The starting design is an 82-residue minibinder that lies against a MaoC-like domain-containing protein from Hyphomicrobiales.

Target: MSVFTGAEFHKQGIHTVRSIALKAGLKDCIAQGMMESCWASEYLTRLFGESFLSTGKHFTTYLSPVYPRDTITIEGEVVGSVSENGKVRVEVEYWLLNQDGVTTAVGHGSSLL

Starting design: MRQRETLLFEDRNGRRRRVDIEIIEEERVYRLRLVIRNLEAPDQEPFEAEFTFPKSFASPQEVRIFALLYLSYDQGLRLLPQ

Predicted starting complex, target first:
């Protein structure tokens, strides 16, 4: 059971994304990675709103496999900001953890405010 | 090894987006880089994404499929005839 604890970002489409990836011929570990990326993208969209869709940056490194019965939690924190063309770009680090506290993916993202 | 392609997409508002897809082979990983540019607002900074896959997880072909699915289902882009 894949439960998105602490984040509700892709709840409507999460099983659809995995199913589409599997039907496209991706191995399950990659299909699970697609789910993780969608969770991270929605997490960043909740933080930045529509600005993320136009000025966002989204970087994810997959570290270990996610299995169908894992519970995955996404956590993140603001780690800095930089000036960019008269606006502020805010930077966030995030990580995904399974029920055993193992980090399954790490990443960072940013967007203009 | 480095594989590059550029594809045209249409976003949810009917605006054209150019996506540069790059798959870079490193010693232990494949690195997928995506740059999404709004052709109707060329002075805007592009949307950038990068995904790093251990080689045990994916082949280059699978990484490309991942890229197309990410663009279609996460970013809501529709591939245009090239």

The binder's fourth strand pairs with the target's backbone from Gly56 to Tyr62. The following loop reaches target Pro65, and the binder's helix covers a patch that includes target Leu26, Lys27 and Met34. All structures here are predicted, and every binding outcome is calculated from them, not measured.

## Variant 1: position 62

With p.Glu62Asp, predicted affinity is about unchanged. In the binder's helix, Glu62 rests against target Leu26 and forms a salt bridge with Lys27. Aspartate keeps the charge but is shorter and hardly reaches either, so the bridge itself appears dispensable. The starting design stays.

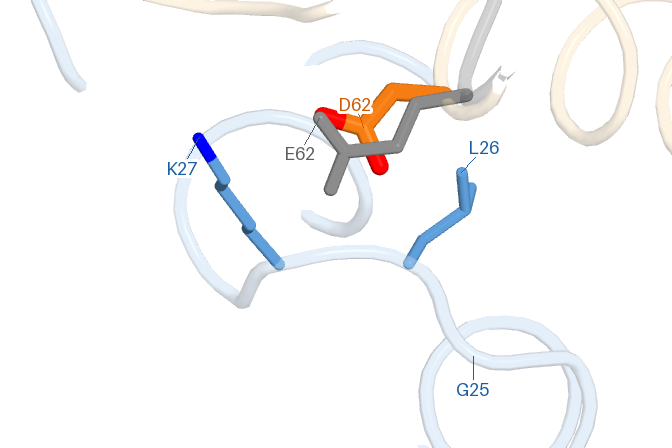
Close-up of p.Glu62Asp, with the old side chain gray, the new one orange and target Gly25, Leu26 and Lys27 blue. The close-ups each come from a single predicted structure, whose polar contacts are dashed; the text follows the consensus of the predictions, so the two can differ.

## Variant 2: positions 51 and 53

Together, p.Phe51Leu and p.Phe53Leu are expected to reduce affinity. On the pairing strand, Leu51 only grazes target Ser37, His58, Thr60 and Tyr62, where the ring sat snugly, and position 53 loses target Ile30. The smaller side chains probably underfill this surface, and neither is kept.

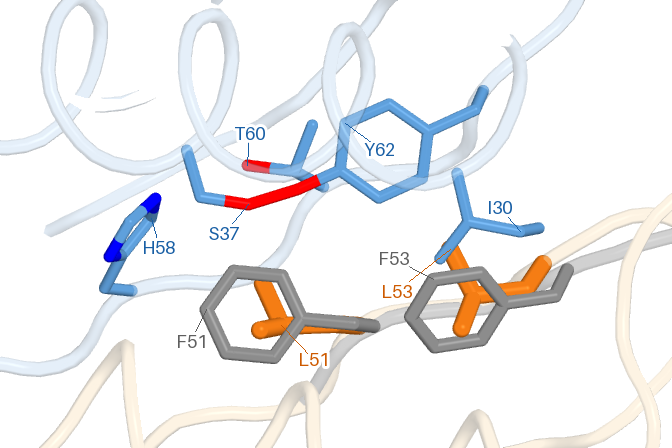
The changes p.Phe51Leu and p.Phe53Leu, with target Ile30, His58 and Tyr62.

## Variant 3: positions 47 and 69

Combining p.Phe47Tyr with p.Leu69Ala leaves the design about as likely to bind, by the model. Strand residue 47 still lays a ring against target Phe52 and Gly56. In the helix, Ala69 gives up target Ala21 but retains Met34. Neither change is adopted.

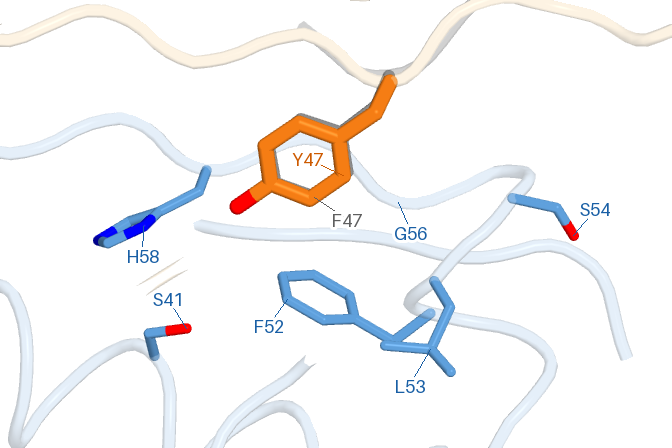
The change p.Phe47Tyr beside target Phe52, Gly56 and His58.

## Variant 4: position 52

Predicted affinity increases with p.Thr52Ile. Old and new residues alike hydrogen-bond through their backbone to target Thr60 and Tyr62 and lean on Thr61, so the contacts do not explain the gain. Isoleucine keeps the branched shape that suits a strand and may bury more nonpolar surface. This becomes the best design so far.

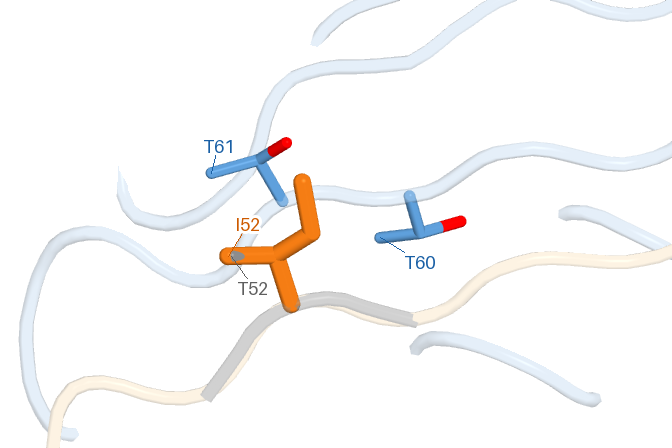
The change p.Thr52Ile with target Thr60 and Thr61.

## Variant 5: positions 50 and 57

The variant carrying p.Glu50Asn and p.Phe57Met is expected to be a weaker binder. Asn50 preserves the strand's contacts. In the loop, Met57 still meets target Tyr62 but trades Ser64 and Pro65 for Cys29 and Ile30. A flexible chain may cover this patch less well than a ring, though the changes are not separated. Both are dropped.

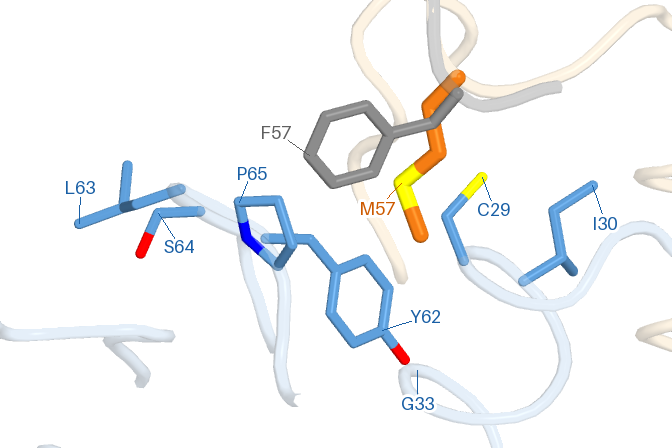
The change p.Phe57Met among target Cys29, Tyr62, Ser64 and Pro65.

## Variant 6: position 66

With p.Phe66Gln, the modelled interface deteriorates. Binder Phe66 projects from the helix onto target Met34 and Tyr62. Glutamine instead meets target Gln32 and hydrogen-bonds to the backbone of Gly33 and Met34, while the binder shifts and loses its pairing with target Gly56. The polar bonds apparently cannot replace hydrophobic packing, and Phe66 stays.

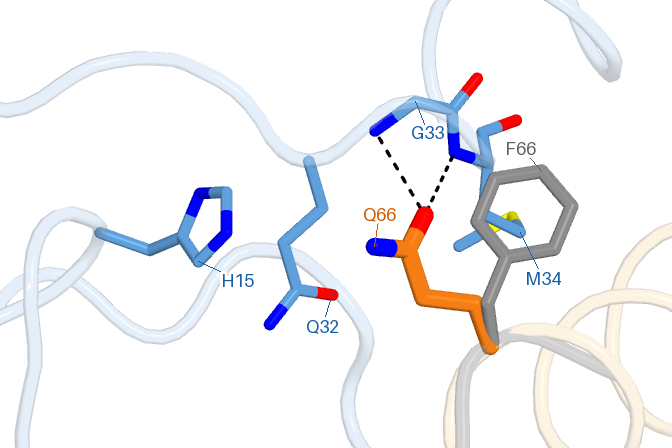
The change p.Phe66Gln near target Gln32, Gly33 and Met34, with the old binder laid onto the new pose.

## Variant 7: position 44

The change p.Gln44Phe is expected to leave affinity much the same. Binder Gln44, in a loop, only brushes target Ser54, and phenylalanine finds no lasting partner. A ring with nothing to rest on seems to add little, and it is not retained.

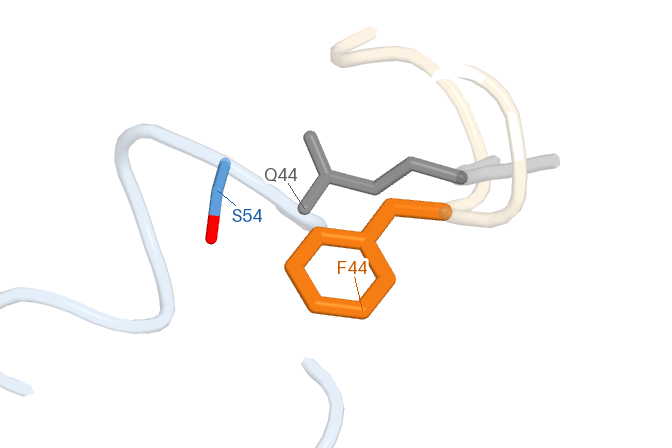
The change p.Gln44Phe with target Ser54.

## Variant 8: positions 57 and 65

Pairing p.Phe57Ile with p.Ile65Met makes the design less likely to bind, by the model. Ile57 loses the ring's packing against target Tyr62, Ser64 and Pro65, while helix residue Met65 keeps target Leu26 and adds Ala24. The loss in the loop plausibly outweighs that addition. The pair is set aside.

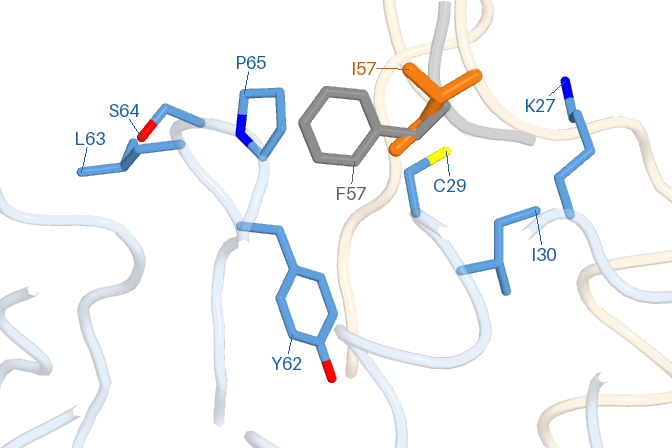
The change p.Phe57Ile with target Tyr62, Ser64 and Pro65.

## Variant 9: position 59

Introducing p.Ser59Asp is expected to enhance affinity. Neither residue holds a target contact from this loop, so the effect looks indirect. Elsewhere, binder Phe47 gains target Leu53 and His58, and target Ser37 exchanges binder Phe51 for Asp74. Aspartate might stabilize the start of the nearby helix, but the contacts cannot show this. Asp59 joins Ile52 in the best design so far.

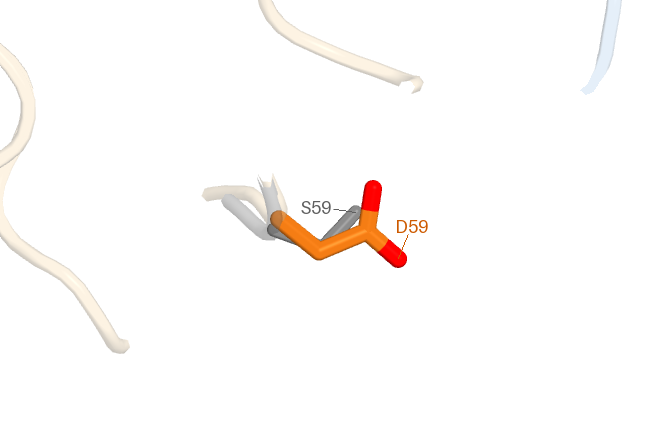
The change p.Ser59Asp, with no target residue close enough to draw.

## Variant 10: positions 53 and 57

With p.Phe53Ile and p.Phe57Trp, the modelled interface improves. Ile53 keeps target Ile30 and Tyr62, and Trp57 keeps target Cys29, Tyr62, Ser64 and Pro65. Since the partners are the same, better fit is only an inference: tryptophan offers a broader ring, and isoleucine suits a strand. Both are carried forward, with the credit undivided.

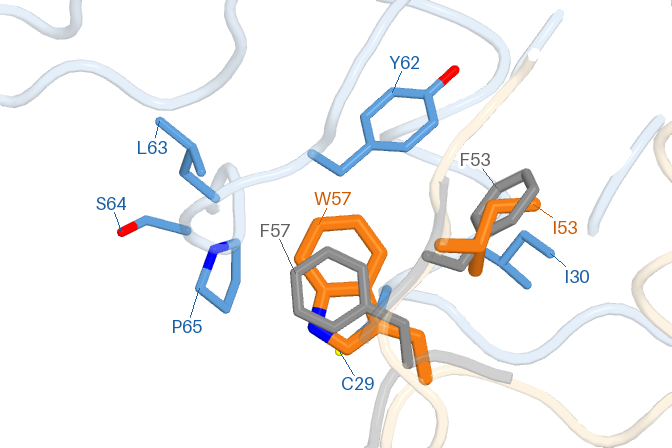
The changes p.Phe53Ile and p.Phe57Trp, with target Cys29, Ile30, Tyr62 and Pro65.

## Variant 11: position 73

Predicted affinity holds roughly steady with p.Tyr73Leu. Either side chain reaches from the helix to target Ile20, suggesting that this nonpolar contact needs neither ring nor hydroxyl. The best design so far keeps Tyr73.

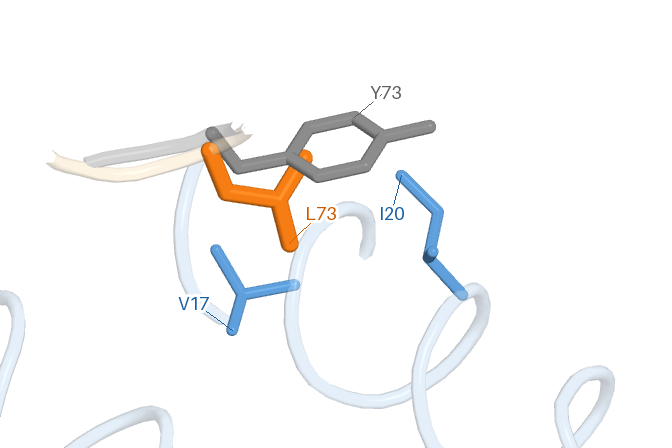
The change p.Tyr73Leu beside target Val17 and Ile20.

## Variant 12: position 62

The p.Glu62Tyr variant is expected to be a much weaker binder. Tyrosine lies against target Gly25 and Leu26, giving up glutamate's salt bridge to target Lys27 and its hydrogen bond to that residue's backbone. Binder Ala58 also leaves target Ile30. Because aspartate is tolerated without the bridge, lost charge or added bulk is the likelier cause. Glu62 stays.

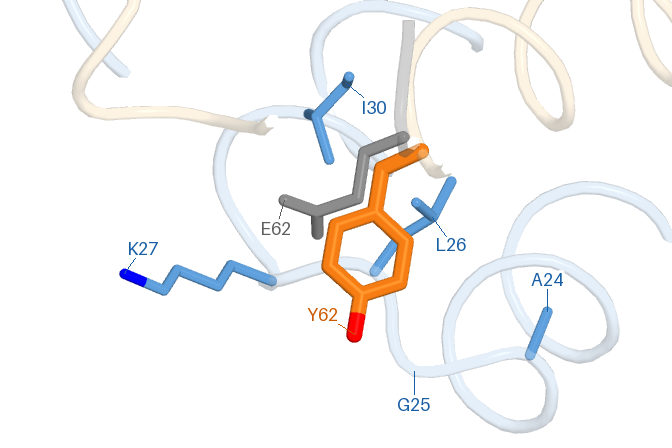
The change p.Glu62Tyr with target Gly25, Leu26, Lys27 and Ile30.

## Variant 13: positions 45 and 74

With p.Glu45Pro and p.Asp74Ala, the design is more likely to bind, by the model. Loop residue Glu45 forms a salt bridge with target Arg89 but sits near the like charge of target Glu84; proline instead nestles against target Thr55 and Leu112. In the helix, Ala74 gives up a hydrogen bond to target Ser41 and makes only glancing contact. Relieved repulsion and new packing may outweigh the lost polar bonds, though neither change is tested alone. Both enter the best design so far.

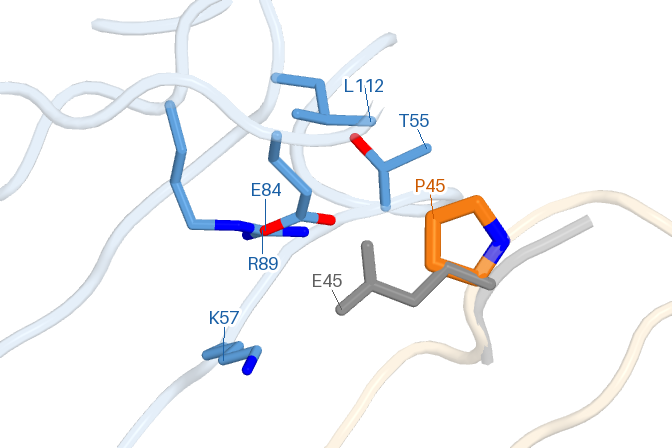
The change p.Glu45Pro among target Thr55, Glu84, Arg89 and Leu112.

## Variant 14: positions 50 and 62

When p.Glu50Leu accompanies p.Glu62Phe, predicted affinity decreases. Leu50 maintains the strand pairing and the contact with target Phe59, whereas binder Phe62 keeps target Leu26 but loses Lys27. As with tyrosine, a neutral ring seems a poor match for that lysine. Neither change is kept.

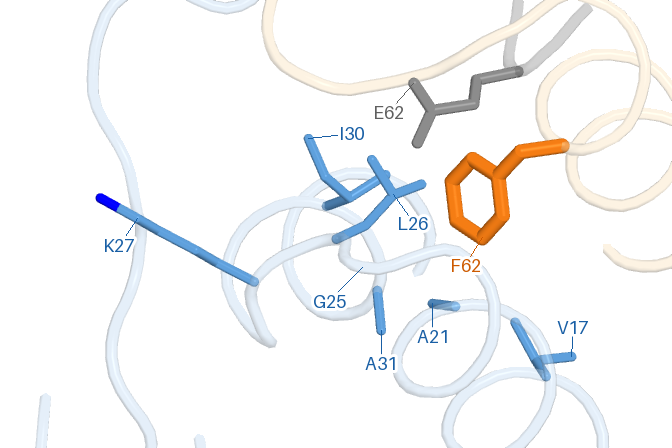
The change p.Glu62Phe with target Leu26, Lys27 and Ile30.

## Variant 15: positions 47 and 72

The changes p.Phe47Ser and p.Ser72Met are expected to reduce affinity sharply. Binder Phe47 fits among target Phe52, Leu53, Gly56 and His58; serine manages only contact with target Thr55 and a hydrogen bond to the Gly56 backbone. Helix position 72 has no stable target partner before or after, so the missing ring is the likelier cause. Both are discarded.

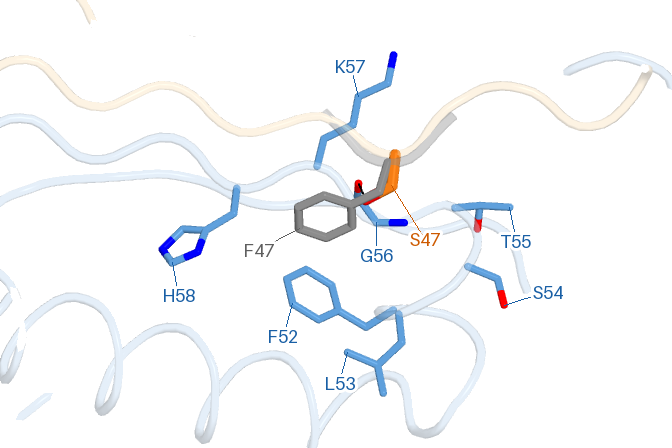
The change p.Phe47Ser with target Phe52, Leu53, Thr55 and Gly56.

## Variant 16: positions 47 and 52

With p.Phe47Arg and p.Ile52Thr, the modelled interface deteriorates greatly. Arg47 meets target Leu53 and Ser54, bonding to the former's backbone, but abandons Phe52, Gly56 and His58. Thr52 undoes an earlier gain and lacks the contact with target Phe59 that Ile52 now makes. A charged chain probably suits the ring's site poorly, though both changes may contribute. Neither goes forward.

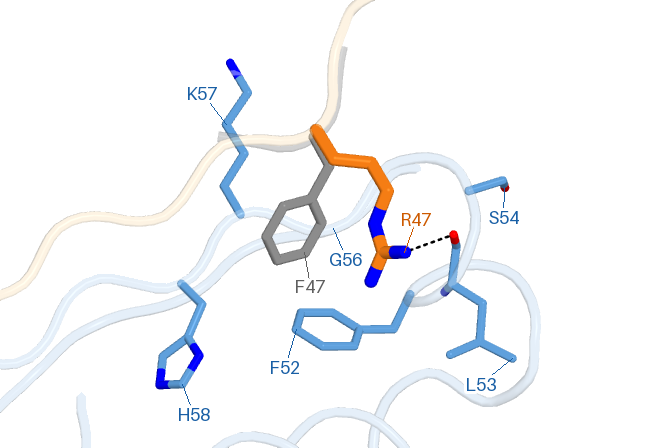
The change p.Phe47Arg with target Phe52, Leu53, Ser54 and His58.

## Variant 17: positions 12 and 66

A design with p.Arg12Glu and p.Phe66Glu is expected to be a weaker binder. Loop position 12 has no consistent target contact either way. Glu66 holds target Met34 and adds Gln32, but loses Ile30, Gly33 and Tyr62 as the binder shifts. This echoes glutamine and suggests that the patch disfavors polar side chains. The pair is dropped.

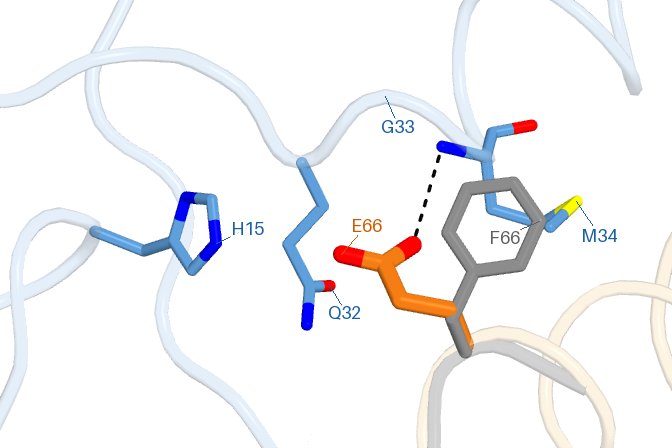
The change p.Phe66Glu near target Gln32, Gly33 and Met34, with the old binder overlaid on the new pose.

## Variant 18: positions 12 and 63

After p.Arg12Met and p.Val63Arg, predicted affinity decreases. Met12 gains faint contact with target Leu53, while helix position 63 loses its faint contact with target Ile30, which explains little. The cost may be indirect, since binder Ile52 loses its backbone bond to target Tyr62 and binder Ile53 leaves target Ile30. Neither change is retained.

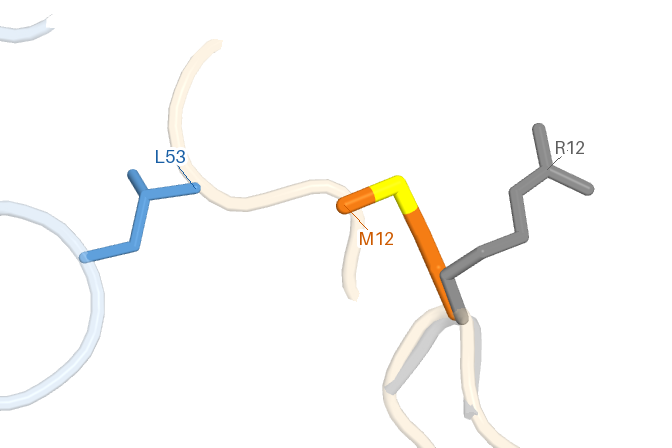
The change p.Arg12Met near target Leu53, with the old binder laid onto the new pose.

## Variant 19: position 66

The p.Phe66Ile variant is far less likely to bind, by the model. Isoleucine reaches only target Ile30, whereas phenylalanine also spans target Gly33, Met34 and Tyr62. Hydrophobicity alone thus seems insufficient without the ring's reach and shape. Phe66 stays.

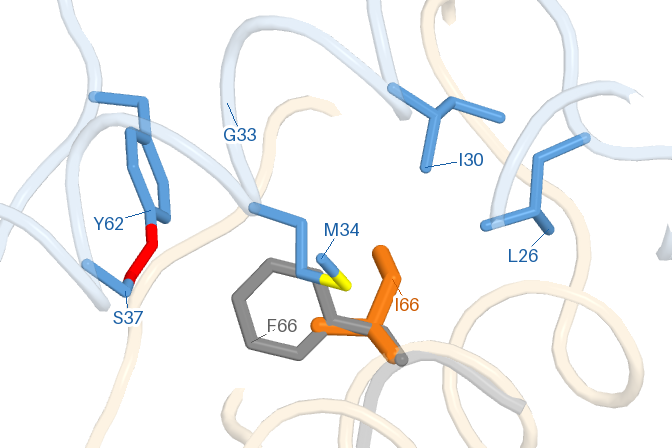
The change p.Phe66Ile among target Ile30, Gly33, Met34 and Tyr62.

## The final design and what the target wants

The best design overall is variant 13, which is expected to be a much stronger binder than the start and has a confidently predicted interface. It carries p.Glu45Pro, p.Thr52Ile, p.Phe53Ile, p.Phe57Trp, p.Ser59Asp and p.Asp74Ala.

Final design: MRQRETLLFEDRNGRRRRVDIEIIEEERVYRLRLVIRNLEAPDQPPFEAEFIIPKSWADPQEVRIFALLYLSYAQGLRLLPQ

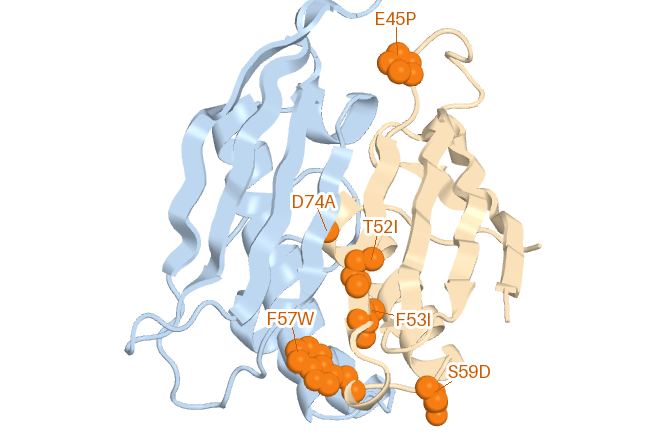
The final complex, with the target pale blue, the binder pale orange and side chains that differ from the start as orange spheres.

The predictions favor a binder whose residues 48 to 52 pair with the target's exposed strand, with aromatic side chains around that pairing. They favor a ring at binder position 47 against target Phe52 and Gly56, phenylalanine at 66 over target Met34 and Tyr62, and a broad ring at 57 beside target Pro65, best as tryptophan accompanied by binder Ile53. Along the binder's strand, they support keeping Phe51 and prefer isoleucine to threonine at 52.

Around this core, the predictions favor an acidic residue at binder position 62 facing target Lys27, aspartate at binder position 59, and the binder's Pro45 and Ala74 as a pair. Binder positions 44, 69 and 73 tolerate the changes tried. The choices to avoid in the binder, several seen only alongside another change, are serine or arginine at 47, leucines at both 51 and 53, a nonaromatic residue at 57 or 66, a neutral ring at 62, and Met12 combined with Arg63.